Antibody Fv variants against a Streptomyces AraC family transcriptional regulator

Target sequence: MSTLPLTDLSVPLRALRLIGSEFAYLPAPSVSVTPVYPDRLELLFHGDGFAAFEVWREVLKLPAEGVVHRVQSSGSIGVLIVHGAFAGAEIRLVGFAPVLYPEPVGLGAGAPA

Starting Fv, numbered sequentially along each chain: VH: QVQLVQSGAEVKKPGASVKVSCKAFGYTFTDTYIHWVRQAPGQGLEWVGWIDPNDGDTRYAQKFQGRVTMTRDTSISTAYMELSRLRSDDTAVYYCARRRHGRGRQFDSWGQGTMVTVSS VL: DIQMTQSPSSVSASVGDRVTIACQASQYIDNRVNWYQQRPGKAPQLLIYKASNLHSGVPSRFSGSGSGTDFTLTINSLQPEDFATYYCQQVFTAPYTFGGGTKLEIK

Modelled complex:
């Protein structure tokens, strides 16, 4: 296990700068760049729905058929994930939003009424 | 040393499913992707997809989307690939290969391959 | 999808020869090319990554070059154990496609 120099993260950082320059109108994401995945630009959205995720997916031309839907173990949060590429970076786009039928917080899982 | 050991050969009928395993030795299983690549008899190599054992994340080639499922069991350092609704043109040797998360993106260790034969 | 066009599809050569195998990508892929050797009945083995980096334990008679769309694998002073099929692979963007392969045969 070795410590990576900052320059080894240059590809995802450059990709983010290019997106910001070309698509400044996009809703702001939470951004993750990490030496654990040194080629990855991860873009995260938390909200009431998946609108921001879908706008980013369309603009970055990430294919819809590659979108994976998961529900967190609690049952209350839906997760959309899609992988792609932009400017040589590996893109991971992630959206989090409440499911239509959230489970109650606390005593255990239950279906909404 | 790094080694990937795959399950044995399978013979299946069209319409069935097959599940191939790939057990990792000699490195930390959750530190790399596991890729799956197939090779039809006398043909070249075709990428199927990857799984990240760290979080279970996957990506599949579009031609396999909807028919392939990749999973893992980190407690036994094993990745799985399941291919459903088999056709005769799915007959191939299926390889697993590891790719480190690093910038090189090389598949630096390969399993021995699992022959899957689909015939009526 | 990025197509990798590999040439020639086969080559006959003698021990001691220099052999060059070409691989062309259908679009820009920087230096994101791996090269593999596959012996009959065996899994592929990594030779070269990032177009020109020699994998650990691979003999120095193997070398790779290229960037952008045009890449080559060169074997200097061909040895009897080098008779195999060779594949290039792009790892710029998924699906991580392979070239069609080059079968190297002894004269």
């Amino acid at each position: 296990m070795s410590t990576l120099p900052l320059t080894d993260l240059s590809v995802p950082l450059r990709a983010l700068r290019l997106i910001g320059s070309e698509f400044a109108y996009l809703p702001a994401p939470s951004v993750s760049v990490t030496p654990v995945y040194p080629d990855r630009l991860e873009l995260l959205f938390h909200g009431d729905g998946f609108a921001a995720f879908e706008v980013w997916r369309e603009v970055l031309k990430l294919p819809a058929e590659g979108v994976v839907h998961r529900v967190q173990s609690s049952g209350s949060i839906g997760v959309l994930i899609v992988h792609g590429a932009f400017a040589g970076a590996e893109i991971r786009l992630v959206g989090f939003a409440p499911v239509l039928y959230p489970e109650p917080v606390g005593l255990g899982a239950g279906a909404p009424a | 040393q790094v080694q990937l050991v795959q399950s044995g050969a399978e013979v299946k009928k069209p319409g069935a499913s097959v599940k191939v395993s790939c057990k990792a030795f000699g490195y930390t299983f959750t530190d790399t992707y596991i890729h799956w690549v197939r090779q039809a008899p006398g043909q070249g190599l075709e990428w199927v997809g990857w799984i990240d054992p760290n979080d279970g994340d996957t990506r599949y080639a579009q031609k396999f989307q909807g028919r392939v499922t990749m999973t893992r069991d980190t407690s036994i350092s094993t990745a799985y690939m399941e291919l459903s609704r088999l056709r005769s043109d799915d007959t191939a040797v299926y390889y697993c290969a590891r790719r480190r998360h690093g910038r090189g993106r090389q598949f630096d260790s390969w399993g021995q391959g699992t022959m899957v034969t689909v015939s009526s | 999808d990025i197509q990798m066009t590999q040439s020639p599809s086969s080559v006959s050569a003698s021990v001691g020869d220099r052999v060059t195998i070409a691989c062309q990508a259908s679009q820009y892929i920087d230096n994101r090319v791996n090269w593999y050797q596959q012996r009959p009945g065996k899994a592929p083995q990594l030779l070269i990554y990032k177009a020109s980096n020699l994998h650990s334990g691979v003999p120095s008679r193997f070398s790779g070059s290229g960037s952008g769309t045009d890449f080559t694998l060169t074997i200097n002073s061909l040895q009897p154990e080098d008779f195999a099929t060779y594949y290039c692979q792009q790892v710029f963007t998924a699906p991580y496609t392979f070239g069609g392969g080059t079968k190297l045969e002894i004269k």

All structures and outcomes here are a model's predictions, plausible but not checked by experiment.

(1) H:G102R lowers predicted affinity, so the starting design remains the parent (H: and L: mark the binder's heavy and light chains; target residues have no prefix). In CDR-H3, glycine only grazes P38 and D39, whereas arginine rests against V36 and Y37. Losses elsewhere may outweigh that gain: the salt bridge from H:D57 to R70, the packing of H:H101 against Y37, and the hydrogen bond from H:R105 to the G88 backbone.

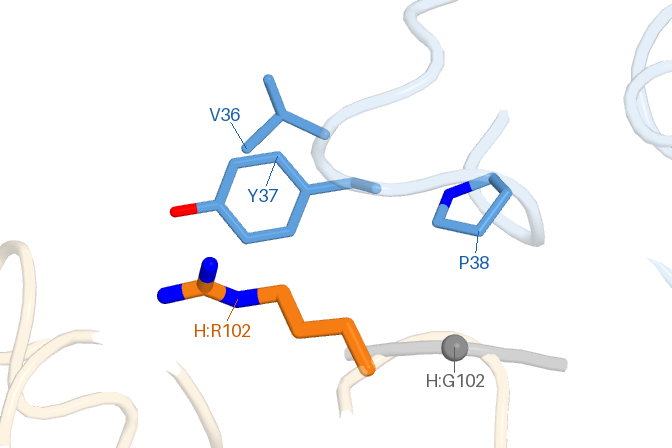
H:G102R near V36, Y37 and P38, with the old side chain gray, the new one orange and target residues blue. These views use one predicted model apiece and draw its polar contacts as dashes; the text counts only contacts that most of the models share.

(2) With H:D52E, computed binding goes down sharply. The CDR-H2 aspartate lies against Y37 and hydrogen-bonds to it, while the variant cannot be placed reliably. Glutamate keeps the charge but adds a methylene, which suggests that length matters here.

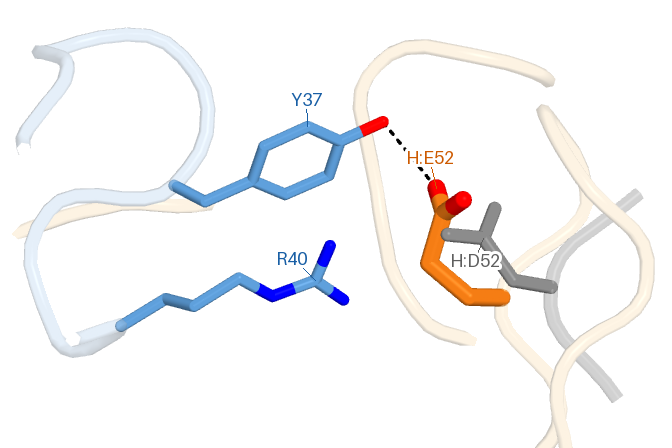
H:D52E beside target Y37 and R40.

(3) The modelled interface deteriorates badly under H:R99S/H:R103E. In the parent's CDR-H3, H:R99 forms a salt bridge with E90 and H:R103 contacts D8. Removing two positive charges and adding a negative one near these acids is plausibly unfavorable, but the variant's placement is uncertain and neither mutation is isolated.

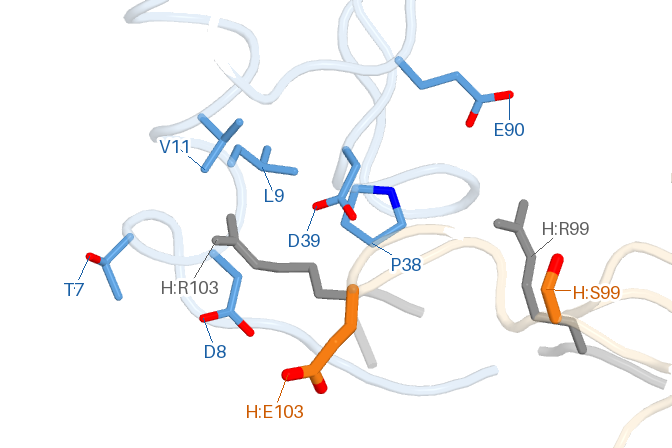
H:R99S/H:R103E with target D8, D39 and E90.

(4) H:D52T/H:R99G/L:T93Y gives much lower predicted affinity. It replaces the side chains that bond to Y37 and E90, and puts a large ring in CDR-L3 where threonine skims A85. No dependable complex emerges to show which change matters most.

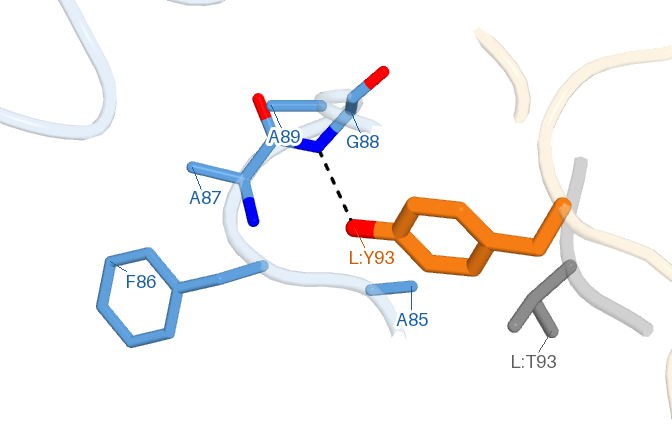
L:T93Y by the target segment from A85 to A89.

(5) H:D57S sends computed binding steeply down. This CDR-H2 aspartate pairs with both R70 and R92 and hydrogen-bonds to H83. Serine is shorter and neutral, so losing the charge pairing probably explains why the variant finds no convincing position.

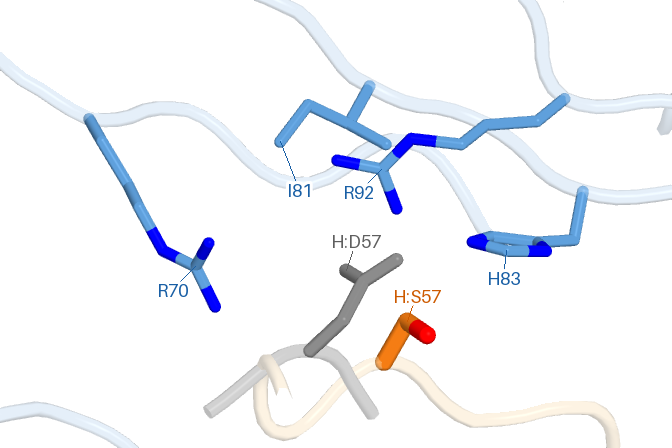
H:D57S among target R70, I81, H83 and R92.

(6) Predicted affinity is lower for H:R59P. Proline keeps this CDR-H2 position against H83, but H:W50 shifts from H83 to E90, H:Y33 loses its hydrogen bond to R40, and H:R105 stops packing against E90. Its backbone constraint may disturb the surrounding fit.

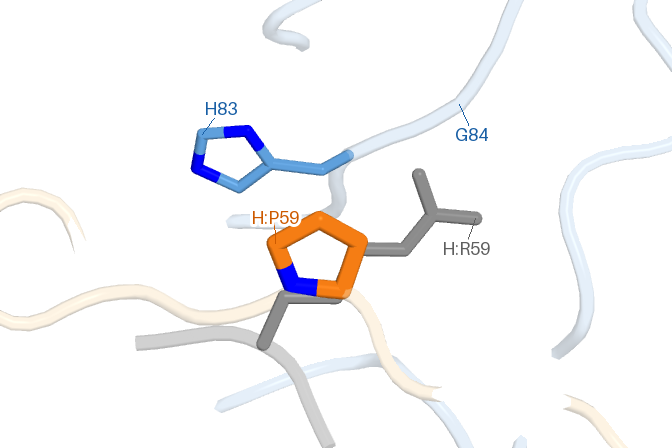
H:R59P next to target H83 and G84.

(7) With H:G56W/H:H101W, the modelled interface deteriorates severely. The parent's H:G56 sits at the edge of R70, and H:H101 leans on Y37. The tryptophans may be too bulky, though the resulting complex is too uncertain to locate a clash.

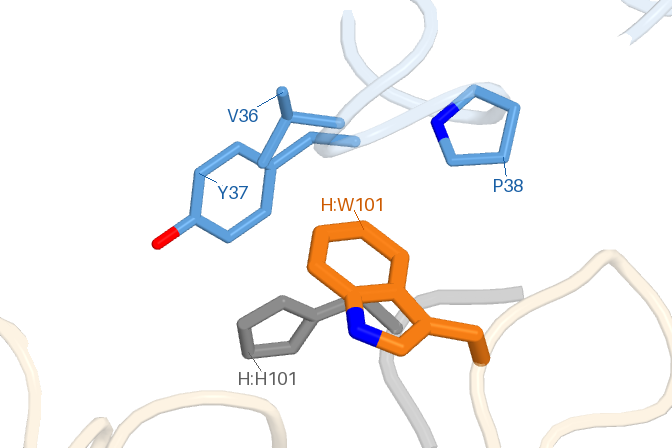
H:H101W near target V36, Y37 and P38, with the variant overlaid on the parent's pose.

(8) Computed binding goes far down for H:D57Q/H:R103Y/H:R105Y. Besides replacing the arginine beside D8, this removes the acid facing R70 and R92 and the arginine that forms salt bridges with D39 and E90 and bonds to the G88 backbone. Lost charge complementarity is a likely cause, although no trustworthy structure results.

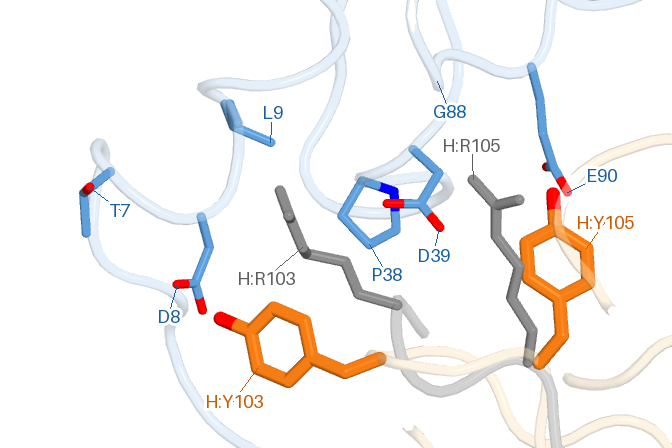
H:R103Y/H:R105Y near target D8, D39, G88 and E90, with the variant overlaid on the parent's pose.

(9) H:H101F/H:R103Y lowers predicted affinity greatly. The histidine against Y37 gives up its polar nitrogens, and the position beside D8 loses its charge. Either could matter, and the new contacts cannot be read with confidence.

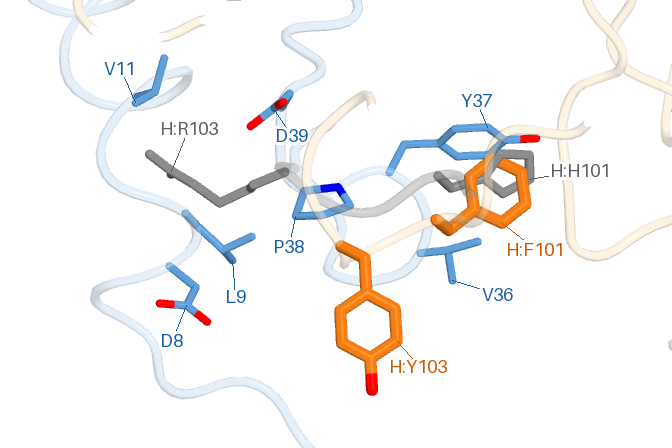
H:H101F/H:R103Y near target D8, Y37 and D39, with the variant overlaid on the parent's pose.

(10) Under H:D52L/H:D57I/H:R99Y, the modelled interface deteriorates drastically. Uncharged, largely hydrophobic side chains replace the partners of Y37, R70, R92 and E90, and no reliable arrangement is found. This agrees with the single mutations at H:D52 and H:D57.

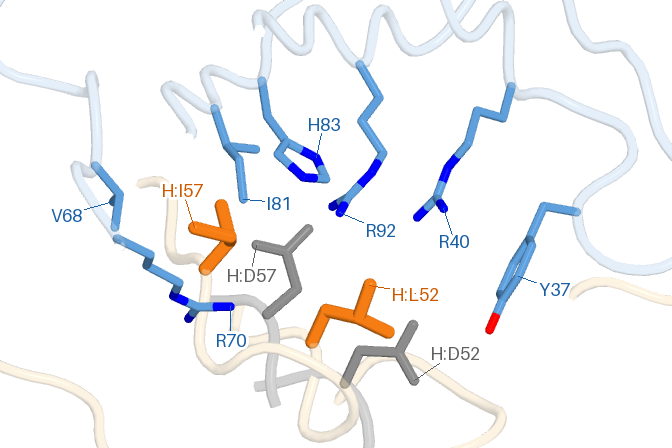
H:D52L/H:D57I with target Y37, R40, R70, H83 and R92.

(11) With H:D55Q, computed binding goes up sharply, and this variant becomes the parent. The CDR-H2 aspartate only brushes R70 and R92, whereas glutamine settles against Y37 and R92 and hydrogen-bonds to R40. Despite the nearby arginines, a longer neutral amide appears more useful here than a poorly engaged charge.

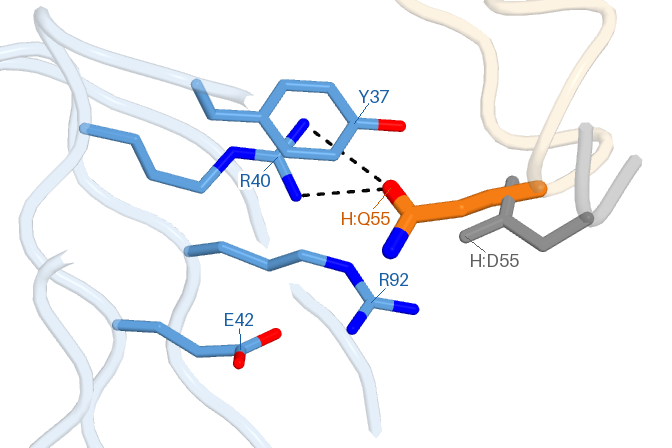
H:D55Q among target Y37, R40, E42 and R92.

(12) Predicted affinity is much lower with H:Q55D/H:G102R/L:F92Y. The restored aspartate hardly reaches Y37 or R92 and lacks the bond to R40, the arginine contacts Y37, and the tyrosine only skims G88. H:Y33 also loses its packing against Y37, H:D52 its salt bridge to R40, and H:H101 its bond to the V36 backbone. New contacts with E65 and P38 do not compensate. Variant 11 makes the reversion the leading suspect.

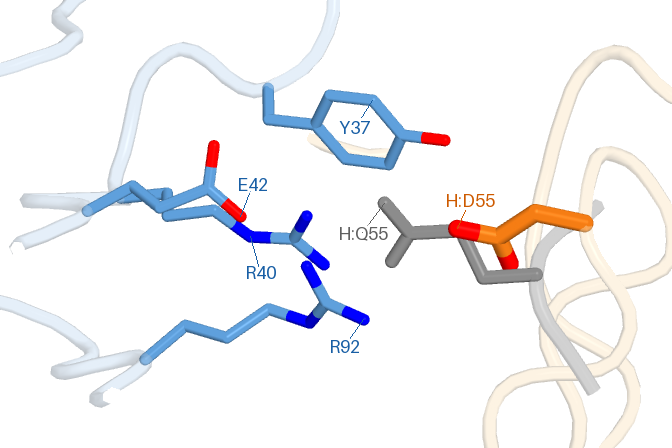
H:Q55D among target Y37, R40, E42 and R92.

(13) The modelled interface improves with H:T32S/H:G102R, and both mutations are carried forward. Neither side chain at H:32 in CDR-H1 holds a lasting target contact. H:R102 now lies along M1, L4, P35, V36 and P38 and hydrogen-bonds to the S2 and P35 backbones, far beyond glycine's reach. H:R99 gains a salt bridge to D39, while H:R103 releases D8 and H:H101 loses its bond to V36. The contrast with variants 1 and 12 suggests that this arginine depends on H:Q55, H:S32 or both.

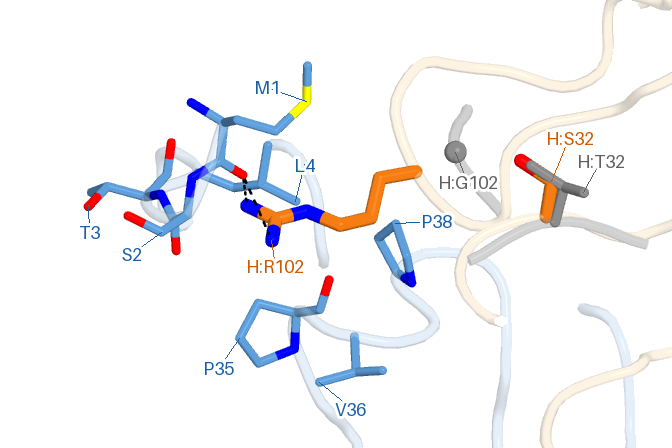
H:T32S/H:G102R with target M1, S2, L4, P35, V36 and P38.

(14) H:T58I/H:R103G/L:F92Y gives higher predicted affinity and becomes the parent. The CDR-L3 tyrosine keeps the ring contact with G88 and adds a hydrogen bond to its backbone. H:I58 stays marginal near H83 and V68, and H:G103 replaces an arginine that by now scarcely meets the target. Framework H:Q65 engages E65, while H:R99 loses its bridge to D39. The tyrosine's bond may help, but no mutation can take sole credit.

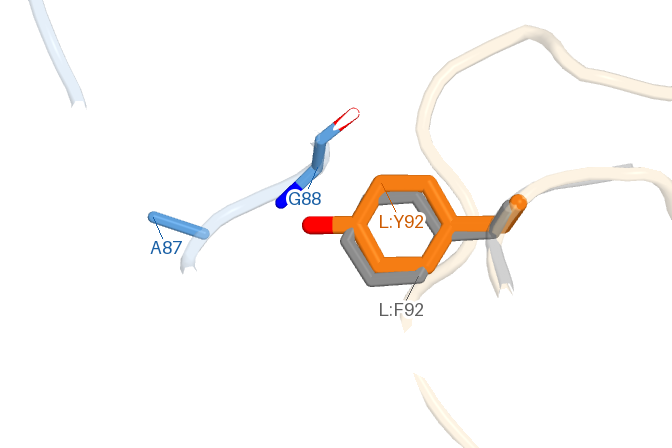
L:F92Y beside target A87 and G88.

(15) Computed binding goes down heavily with H:Y33L/H:R102G/L:Y92F. Leucine in CDR-H1 keeps neither the packing against Y37 nor the bond to R40. Glycine gives up the hold on the target's N-terminus and P35, and phenylalanine still meets G88 but cannot hydrogen-bond to it. L:R32 also loses its salt bridge to D39, so the cost is probably shared.

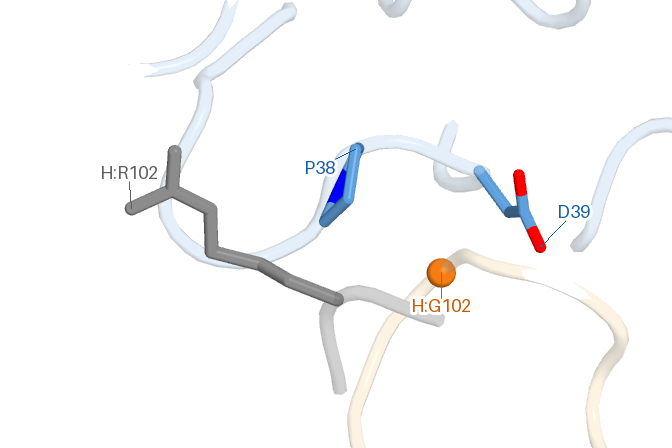
H:R102G near target P38 and D39, with the parent overlaid on the variant's pose.

(16) For H:Y33L/H:G56E/H:R99K, predicted affinity is far lower. In the parent, H:Y33 engages Y37 and R40, the H:G56 backbone bonds to R70, and H:R99 pairs with E90. The variant has no well-defined placement, so it remains open whether lysine alone could preserve that pairing.

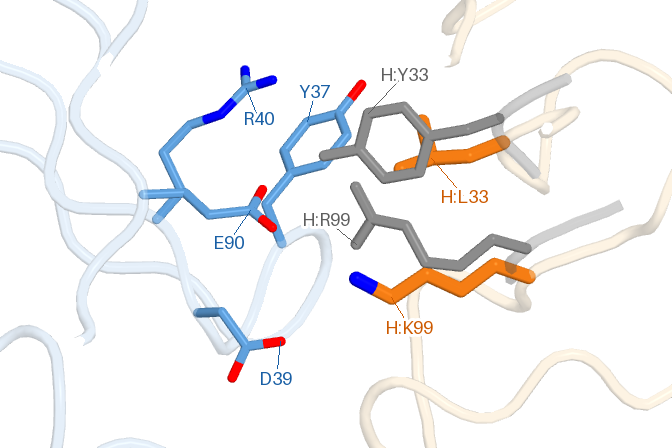
H:Y33L/H:R99K with target Y37, D39, R40 and E90.

(17) L:T93R leaves computed binding essentially unchanged and is not kept. Arginine makes fuller contact with A85 than threonine does, but H:Y33 loses its hydrogen bond to R40. The two effects may cancel.

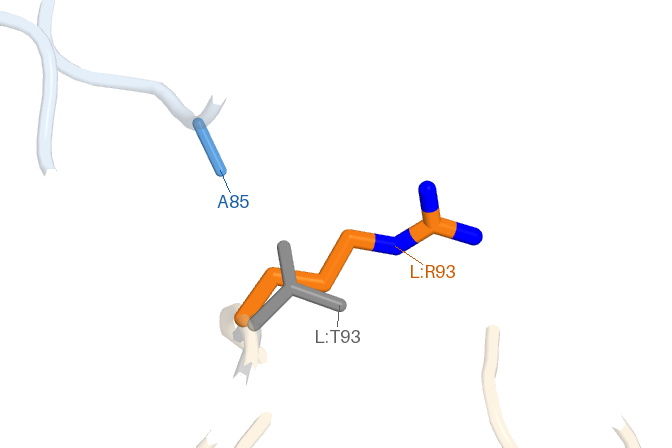
L:T93R beside target A85.

The best design is variant 14, which carries H:T32S/H:D55Q/H:T58I/H:G102R/H:R103G/L:F92Y. Its predicted affinity is much higher than that of the start, and its interface is modelled with confidence.

Final sequence: VH: QVQLVQSGAEVKKPGASVKVSCKAFGYTFTDSYIHWVRQAPGQGLEWVGWIDPNQGDIRYAQKFQGRVTMTRDTSISTAYMELSRLRSDDTAVYYCARRRHRGGRQFDSWGQGTMVTVSS VL: DIQMTQSPSSVSASVGDRVTIACQASQYIDNRVNWYQQRPGKAPQLLIYKASNLHSGVPSRFSGSGSGTDFTLTINSLQPEDFATYYCQQVYTAPYTFGGGTKLEIK

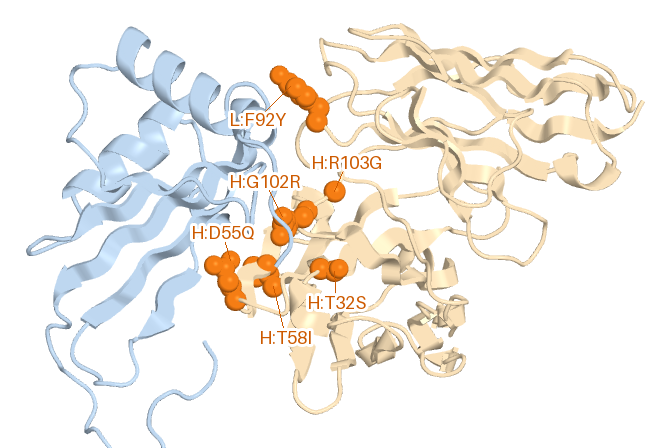
The final complex, with the target pale blue, the binder pale orange and side chains that differ from the start as orange spheres.

The predictions favor a binder that matches two oppositely charged patches. Target R70 and R92 call for an acid at H:57, while D39 and E90 are met by arginines at H:99, H:105 and L:32. Around Y37 and R40, the preferred set is tyrosine at H:33, a short aspartate at H:52 and glutamine at H:55, the only gain traced to a single mutation. H:N54 and H:H101 also engage Y37, and H:W50 and H:R59 cover H83.

The model also favors side chains that reach the target's backbone: arginine at H:102 for S2 and P35, and tyrosine at L:92 for G88. Both appear in poorer variants that lack H:Q55 and H:S32, so their value seems to depend on context.

To preserve predicted affinity, avoid lengthening H:D52, neutralizing H:D57 or putting proline at H:59. Leucine at H:33, replacements for H:G56 or H:R99, and larger rings at H:101 also look unfavorable, though that evidence comes only from combined mutations.